Designing an antibody Fv against a Halobacterium DUF4258 protein

The starting design is an antibody Fv that sits on a DUF4258 domain-containing protein from Halobacterium, mainly through its heavy-chain loops.

Starting design: VH: QVQLVESGGGVVQPGRSLRLSCAASGFTLYENNMHWIRQSPGKGLEWVAIIRDLGGYTYYADSVKGRFTISRDNSKNTLYLQMNSLRAEDTAVYYCAKDADDDGSLRYSPLVWGQGTTVTVSS VL: DIQMTQSPSTLSTSVGDRVTITCRASQSIKSGLAWYQQKPGKAPKLLIYKASKLQSGVPSRFSGSGSGTEFTLTISSLQPDDFATYYCQQYRSRVTFGQGTKLEIK

Target: MSLSIPRDPSHYQLTIHAKQRRRERDIPLDAIAATIEEGEVRRTHKSGSRLFVGDVAGRDEPLGVVADVTDGDIQTVCWRTS

Computed backbone of the complex, before any changes:
């Protein structure tokens, strides 16, 4: 048994900042949802925040989704170069 | 400049079906959570359904689950509510709504409403 | 679902009065509360969001307060245009509404 990190996209919402980044970076909403559902979970600098990393069909770069998992705020999204 | 215009309401008999439409302008429907809300004299305002921006996931009030389906056509910027097996208690004014733009510190935001379309279910 | 209970259901009052309407949530919604004004035949109009933030274009005589489970809408000096029905709405977990408060001329 482990501490549960919510993987249901219904727990999450995009912040205004994340919406702006999504548009700027041409990131599909469905890719963000899939990455939350099925992506690898990594820790970040902030203890309440996690990075979800997932592959996206038609792209070489994996998608990164940074979110506060307690409140469900998606803080930013980006294509990962490494 | 955000505009939501509902249509498709009418008078129908119990057990029949009806499809409501909501034409959206001034924003991209795909990028927003969209809702149906209904209002009746007996129950006041009642949330009915949502279709999420993230993944297009749908959720329903218990009173309509299994009978109503929310959907959208992003190419037409139009939201739908398919209402099957209608009952007298489904009689209401039906509004479509979008989440207002908010800083995203909460899961949902307050609503921006259309003008409503009336559904009357009677024998 | 989070239940929202408004009080009073009806309030008879006069122009110039200070009006307070309350809304209670069955569990904490932090500041995830909106207030709406609705006139007959019209859709609800947003007045207050995040419990206390005034929507653009709404007169400053409207104010909201509270957090957690208890919230109030205050009209500091009632105007003739303010006779309407008022609803609270929580948006912390899905969406639910209070049953409404009808504000009538005394």
């Amino acid at each position: 048994m482990s501490l549960s990190i919510p993987r249901d996209p219904s727990h999450y919402q995009l912040t205004i900042h994340a919406k702006q980044r999504r548009r700027e970076r041409d990131i599909p909403l469905d890719a963000i949802a899939a990455t939350i559902e099925e992506g690898e979970v990594r820790r970040t600098h902030k203890s309440g925040s996690r990075l979800f990393v997932g592959d996206v069909a038609g792209r070489d770069e994996p998608l990164g989704v940074v979110a506060d998992v307690t409140d469900g705020d998606i803080q930013t999204v980006c294509w990962r170069t490494s | 400049q955000v505009q939501l215009v509902e249509s498709g309401g009418g008078v129908v008999q119990p057990g029949r079906s009806l499809r409501l439409s909501c034409a959206a302008s001034g924003f991209t429907l795909y990028e927003n959570n969209m809702h149906w809300i209904r209002q009746s004299p007996g129950k006041g305002l009642e949330w009915v359904a949502i279709i999420r921006d993230l993944g297009g996931y749908t959720y329903y009030a218990d009173s309509v689950k299994g009978r109503f389906t929310i959907s959208r056509d992003n190419s037409k910027n139009t939201l739908y509510l398919q209402m099957n097996s209608l009952r007298a208690e489904d009689t209401a004014v039906y509004y479509c709504a979008k989440d207002a733009d908010d800083d995203g510190s909460l899961r949902y935001s307050p609503l921006v409403w259309g003008q409503g379309t009336t559904v009357t279910v009677s024998s | 679902d989070i239940q929202m209970t408004q009080s009073p259901s009806t309030l008879s009052t006069s122009v110039g009065d200070r009006v307070t309407i309350t809304c209670r949530a069955s569990q904490s919604i932090k500041s995830g509360l909106a207030w709406y004004q609705q006139k007959p035949g019209k859709a609800p109009k947003l007045l207050i969001y995040k419990a206390s933030k005034l929507q653009s274009g709404v007169p400053s005589r409207f104010s909201g307060s509270g957090s957690g489970t208890e919230f109030t809408l205050t009209i500091s000096s009632l105007q003739p245009d303010d006779f309407a029905t008022y609803y609270c709405q929580q948006y912390r977990s899905r969406v639910t509404f209070g049953q409404g408060t009808k504000l009538e001329i005394k």

Binder residues carry H: or L: for the heavy or light chain, and target residues have no prefix. Numbering is sequential along each chain rather than following an antibody scheme.

In CDR-H1, H:Y30 rests on L29 and H:E31 forms salt bridges with R22 and R23. In CDR-H2, H:R52 hydrogen-bonds to the backbone of P9 and Y12, and H:L54 nestles against Y12, L14 and I32. H:Y57 lies on P9 and hydrogen-bonds to E37, while H:Y59 leans on S10. H:R107 in CDR-H3 meets Q13, and L:K30 in CDR-L1 pairs with D71.

None of these binders has been made or tested; all structures and binding effects are predictions.

1. The first candidate combines H:D102→Y and H:L106→N in CDR-H3, and comes out ahead in the prediction. H:D102 only grazes I16, whereas the tyrosine lies against T15 and D73, hydrogen-bonds to D73 and makes a backbone-to-backbone hydrogen bond with I16. H:N106 gives up the leucine's faint contact with Q13. Elsewhere, H:E31 settles against R22 and R23, and H:D101 against I16. The new contacts point to the tyrosine, but the two effects are not separated. Both substitutions enter the working design.

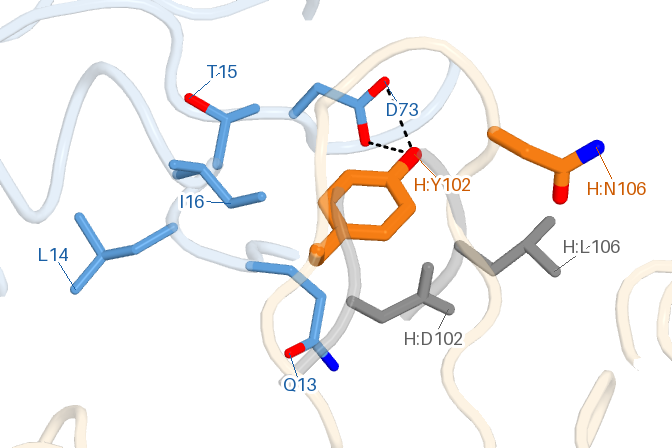
H:D102→Y and H:L106→N near Q13, L14, T15, I16 and D73, with old side chains in gray, new ones in orange and target residues in blue. Only one of the repeated predictions is pictured each time, with dashes for its possible hydrogen bonds; the discussion ignores those that don't recur across predictions.

2. Together, H:Y30→L and H:R107→S are predicted to be harmful. The leucine still rests on L29 but lacks the hydroxyl for the tyrosine's hydrogen bond to that residue's backbone. The short serine loses the arginine's bond to the D71 backbone and merely brushes Q13. H:Y59 gains a hydrogen bond to S10, apparently too little to compensate. Either loss could be responsible, and neither substitution is kept.

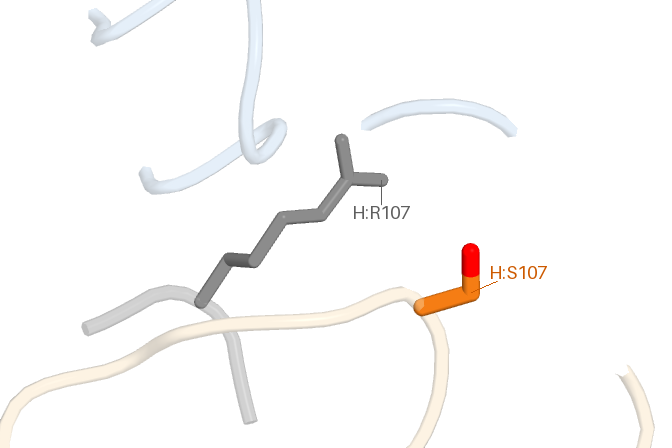
H:R107→S, with the old binder laid onto the new pose and no target residue near enough to draw.

3. For H:Y57→K in CDR-H2, the predicted effect is negative. The tyrosine's packing against P9 and hydrogen bond to E37 give way to a salt bridge with D8 and contact with S10, and H:E31 stops packing against R23. A new charge pair seems a poor trade for a flat ring lying on proline. H:Y57 stays.

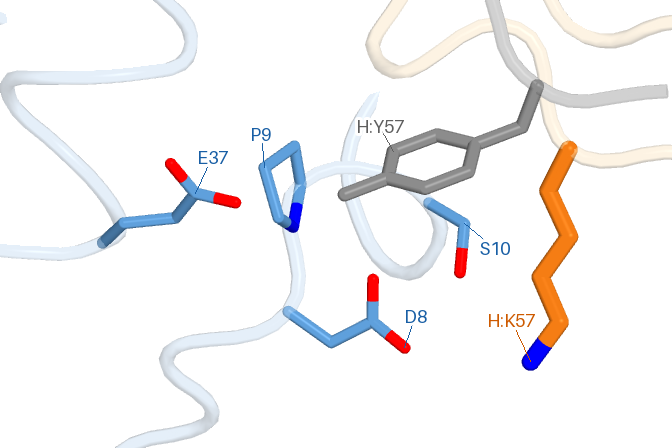
H:Y57→K with target residues D8, P9, S10 and E37.

4. H:D101→N in CDR-H3 is predicted to be harmless, with no clear gain. The aspartate sits against I16 and forms a salt bridge with K19, while the neutral asparagine hardly reaches either. However, H:D53 picks up a salt bridge with K19 and H:L54 gains contact with A33, which may offset the loss. The working design keeps H:D101.

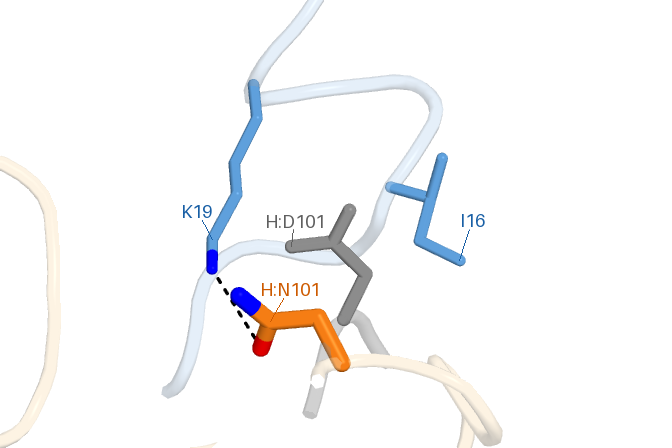
H:D101→N beside target residues I16 and K19.

5. With H:N32→R in CDR-H1, the candidate comes out about level in the prediction. The asparagine's hydrogen bond to K19 disappears, the arginine brings its positive charge close to R23, and H:E31 loses its packing against R23. These changes look unfavorable, so the contacts do not explain the tolerance. The substitution is not carried forward.

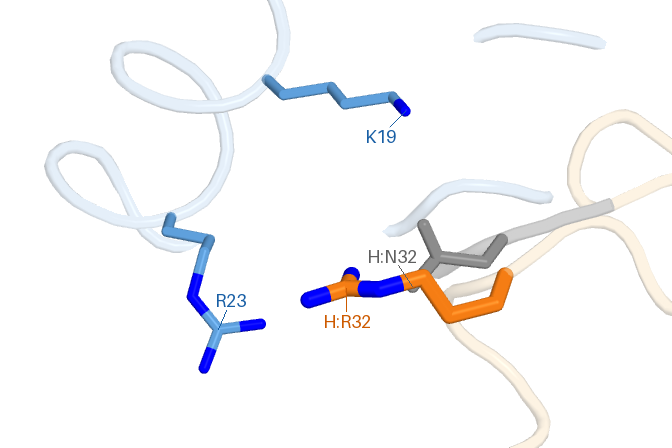
H:N32→R with target residues K19 and R23.

6. H:R52→S in CDR-H2 is predicted to be severely damaging. In the working design, the arginine hydrogen-bonds to the backbone of S10 and Y12. With serine, the binder cannot be placed reliably on the target, so its contacts are unknown. A side chain this short probably cannot reproduce the arginine's hold on the backbone. H:R52 is retained.

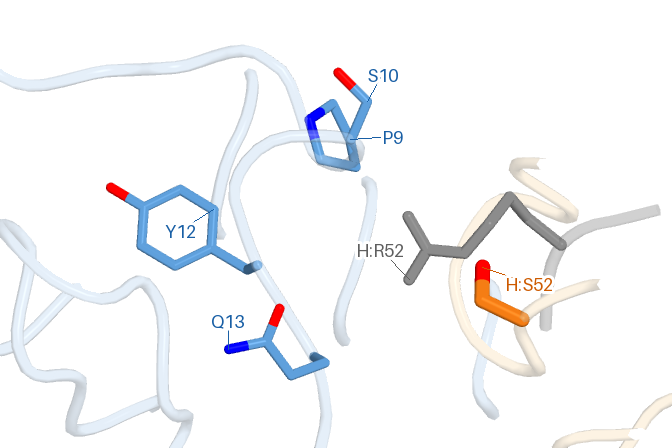
H:R52→S with target residues P9, S10, Y12 and Q13.

7. H:N32→D in CDR-H1 is predicted to be helpful. The hydrogen bond to K19 becomes a salt bridge with almost no change in side-chain size. H:L54 also gains contact with A33, while H:Y57 loses its bond to E37. The likely benefit is a negative charge facing the basic helix that carries K19, R22 and R23. H:D32 joins the working design.

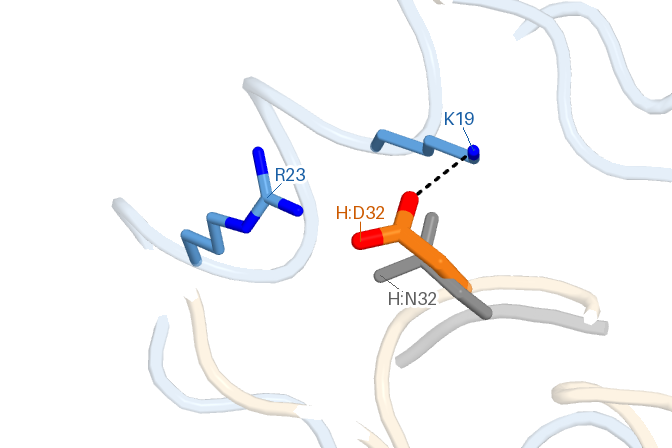
H:N32→D with target residues K19 and R23.

8. A candidate carrying H:D32→N and H:R52→M is much less likely to bind, by the model. The salt bridge with K19 reverts to a hydrogen bond, and methionine only leans on S10 where arginine bonds to the backbone of S10 and Y12. H:Y57 regains E37 but leaves S10, and H:L54 leaves A33. Both substitutions give up polar interactions, so this candidate alone cannot apportion the cost. Both are dropped.

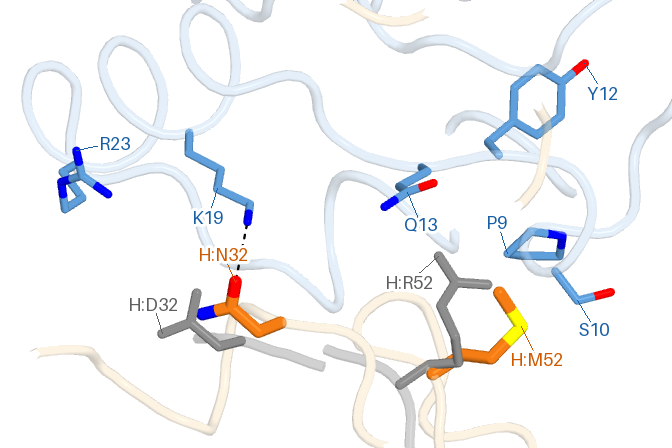
H:R52→M and H:D32→N with target residues P9, S10, Y12, Q13, K19 and R23.

9. H:R52→M alone comes out behind in the prediction. Contact with S10 again replaces the backbone hydrogen bonds, which the methionine side chain cannot donate. H:L54 shifts from A33 to L14, H:Y57 trades S10 for a bond to E37, and H:Y59 settles on S10. Length without hydrogen-bond donors appears insufficient. The setback is smaller than in candidate 8, suggesting that reverting H:D32 adds its own cost. The working design is unchanged.

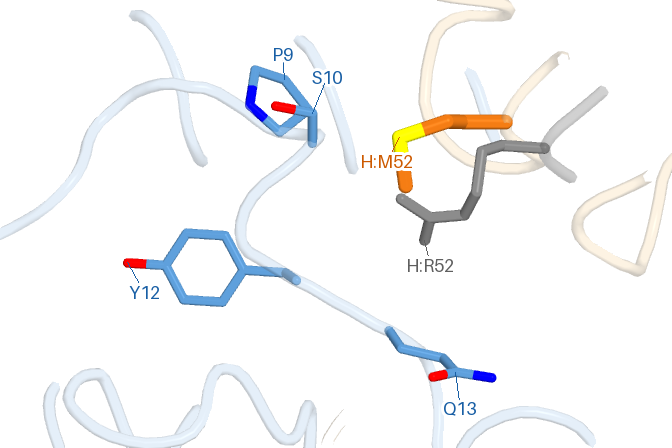
H:R52→M with target residues P9, S10, Y12 and Q13.

10. H:Y57→K, now in the presence of H:D32, has a strongly negative predicted effect. The tyrosine covers P9 and S10, whereas the lysine finds no lasting partner, not even D8 as in candidate 3. H:L54 also loses A33, and H:R107 loses both its packing and its backbone hydrogen bond at D71. Removing the ring may therefore unsettle the wider interface. The tyrosine stays.

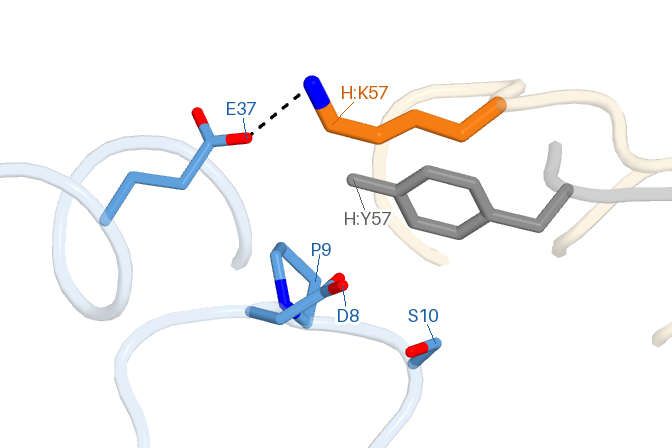
H:Y57→K near target residues D8, P9, S10 and E37.

11. The pair H:Y57→F and H:Y102→F is predicted to be tolerated, with little change either way. H:F57 covers P9 and S10 as the tyrosine does. H:Y102 only skims I16 in the current working design, and so does H:F102. Both rings survive while both hydroxyls go, which suggests that the hydroxyls matter little here. The working design keeps its tyrosines.

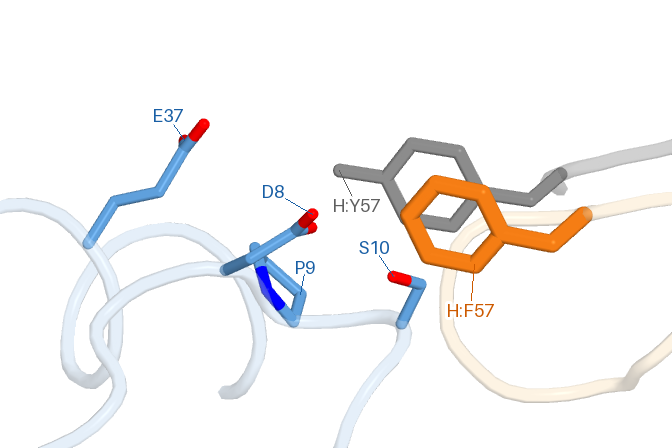
H:Y57→F with target residues D8, P9, S10 and E37.

12. H:N33→F in CDR-H1 comes out far behind in the prediction. The asparagine has no persistent contact with the target, yet with phenylalanine no dependable binding arrangement emerges. A bulky ring may disturb the neighboring loops, though there are no contacts to confirm this. H:N33 remains.

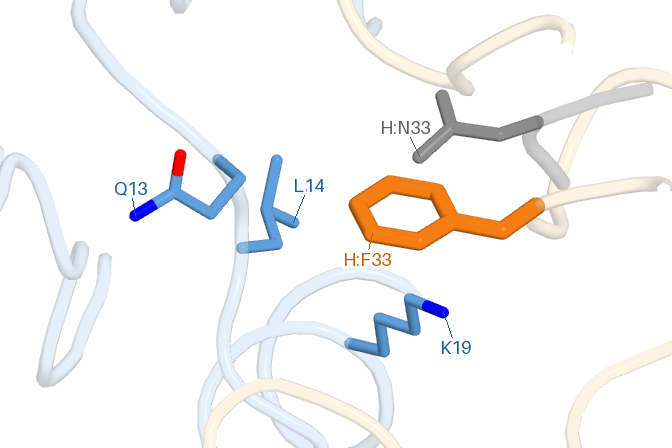
H:N33→F with target residues Q13, L14 and K19.

13. L:Y91→G in CDR-L3 makes the candidate more likely to bind, by the model. Neither residue has a stable contact with the target. H:Y57 recovers its hydrogen bond to E37 and leaves S10, while H:R107 loses its bond to the D71 backbone. These shifts do not explain the gain, although removing a large ring could give nearby loops room to settle. L:G91 is carried forward.

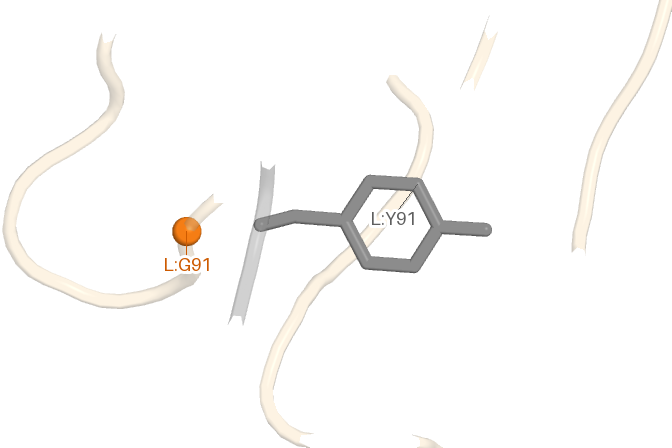
L:Y91→G, with the old binder laid onto the new pose and no target residue near enough to draw.

14. H:Y30→E in CDR-H1 is predicted to be very harmful. Both side chains lie against L29, and the candidate even adds contact between H:E31 and K19 and a hydrogen bond from H:N33 to Q13. The probable difficulty is chemical: a carboxylate prefers water and is a poorer partner for leucine than an aromatic ring. H:Y30 is kept.

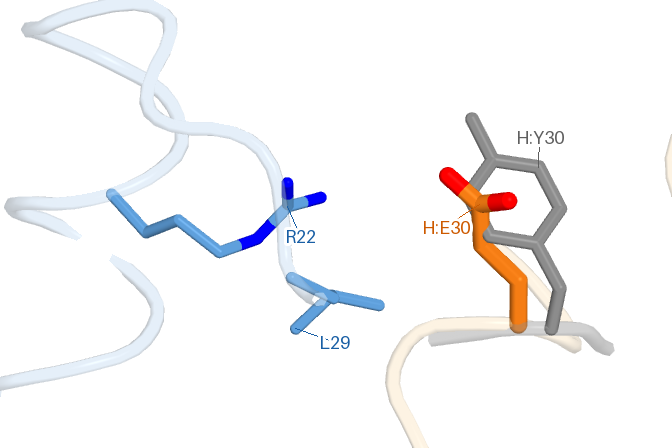
H:Y30→E with target residues R22 and L29.

15. For H:N33→F, this time alongside L:G91, the predicted effect is again strongly negative. Unlike the asparagine, the ring reaches the target and rests on Q13. H:R52 gains a hydrogen bond to Q13, H:D53 bonds to the L14 backbone, and H:Y57 exchanges its E37 bond for contact with S10. The added contacts do not account for the result, but together with candidate 12 it suggests that this site accepts bulk poorly. The asparagine stays.

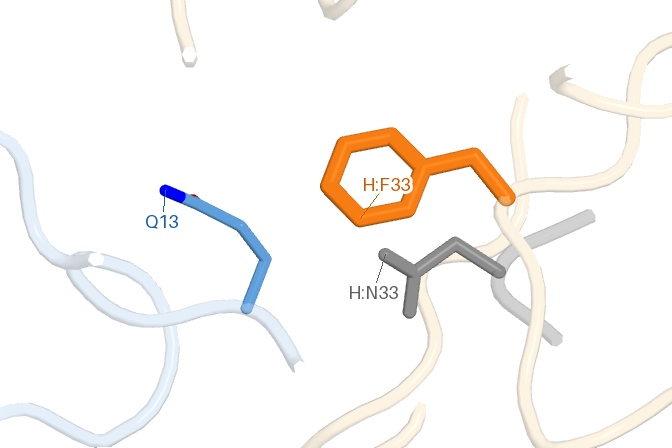
H:N33→F beside target residue Q13.

16. H:Y102→V in CDR-H3 is predicted to be damaging. The tyrosine lightly touches Q13, T15 and I16, while the shorter, branched valine brushes only I16. Since phenylalanine is tolerated in candidate 11, an aromatic ring's breadth may matter even where its contacts are light. The working design retains H:Y102.

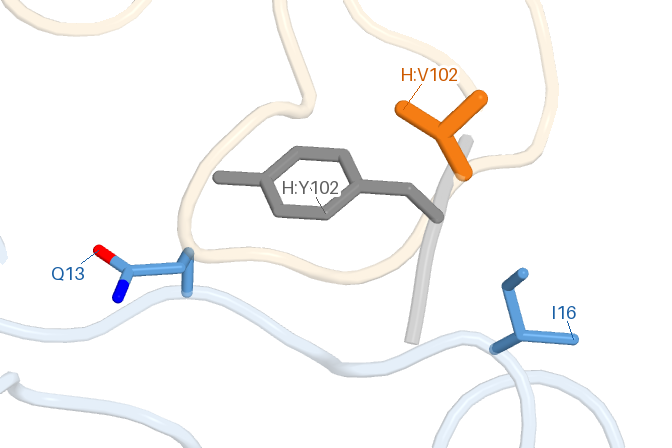
H:Y102→V with target residues Q13 and I16.

17. With H:D103→G in CDR-H3, the candidate is far less likely to bind, by the model. A glancing contact with I16 becomes an equally faint one with D73, and H:D101 stops resting on I16. Such small changes hardly explain so large an effect. Glycine may make the loop too flexible to hold its shape. H:D103 stays.

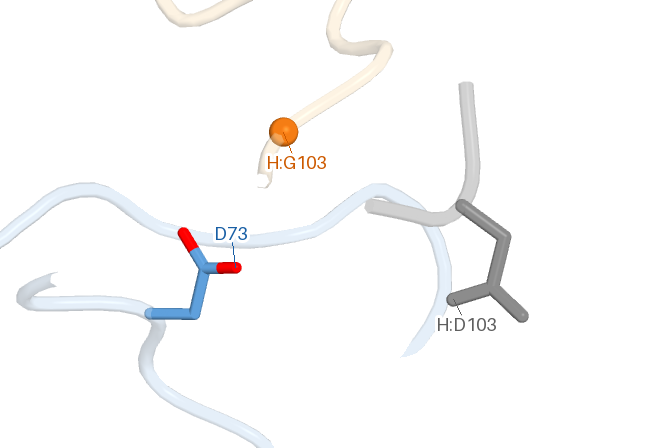
H:D103→G near target residue D73, with the old binder laid onto the new pose.

18. H:R52→N in CDR-H2 comes out far behind in the prediction. The arginine here hydrogen-bonds to the backbone of P9 and Y12, whereas asparagine scarcely reaches P9 and S10. A new bond from H:D99 to Q13 does not make up the difference. Taken with serine and methionine, this suggests that the position needs both reach and hydrogen-bond donors. H:R52 is kept.

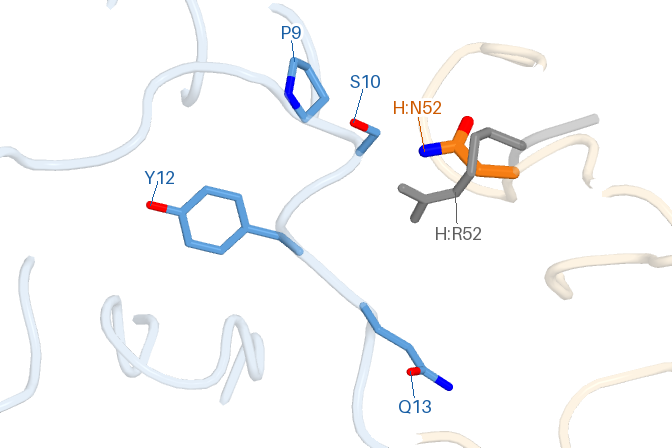
H:R52→N with target residues P9, S10, Y12 and Q13.

The best design overall is candidate 13, which carries H:N32→D, H:D102→Y, H:L106→N and L:Y91→G. It comes out far ahead of the start in the prediction, and its interface is modelled with confidence.

Final design: VH: QVQLVESGGGVVQPGRSLRLSCAASGFTLYEDNMHWIRQSPGKGLEWVAIIRDLGGYTYYADSVKGRFTISRDNSKNTLYLQMNSLRAEDTAVYYCAKDADYDGSNRYSPLVWGQGTTVTVSS VL: DIQMTQSPSTLSTSVGDRVTITCRASQSIKSGLAWYQQKPGKAPKLLIYKASKLQSGVPSRFSGSGSGTEFTLTISSLQPDDFATYYCQQGRSRVTFGQGTKLEIK

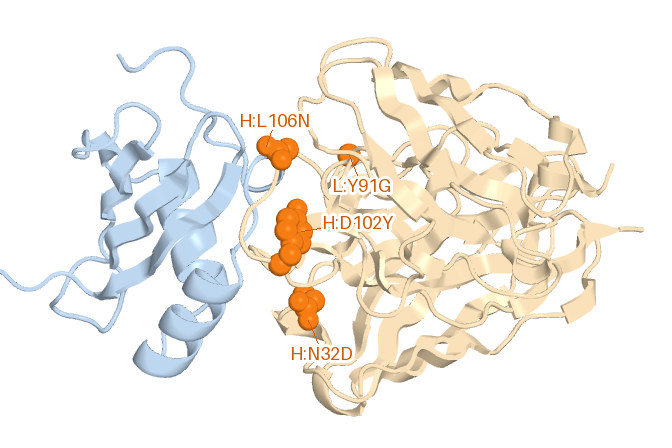
The whole final complex, with the target in pale blue, the binder in pale orange and side chains that differ from the start as orange spheres.

Against this target, the predictions favor acidic side chains facing the basic helix: H:E31 for R22 and R23, and H:D32 and H:D101 for K19, although asparagine is tolerated at H:101. They favor arginine at H:52 to reach the backbone around P9 and Y12. They also favor aromatic rings at H:30 against L29, at H:57 against P9 and at H:102 near I16.

The rest of the modelled interface is not probed one position at a time. H:L54 fills the hydrophobic patch of Y12, L14 and I32, H:Y59 rests on S10, and the basic H:R107 and L:K30 pair with D71. H:S105 and H:S109 hydrogen-bond to D73 and Q13 respectively, L:R92 to the backbone of H11 and D71, and L:S93 to that of S10.

The predictions disfavor short or nonpolar replacements for H:R52, glutamate at H:30, lysine at H:57 and valine at H:102. Positions with little direct contact matter too: they disfavor phenylalanine at H:33 and glycine at H:103, yet prefer glycine to tyrosine at L:91.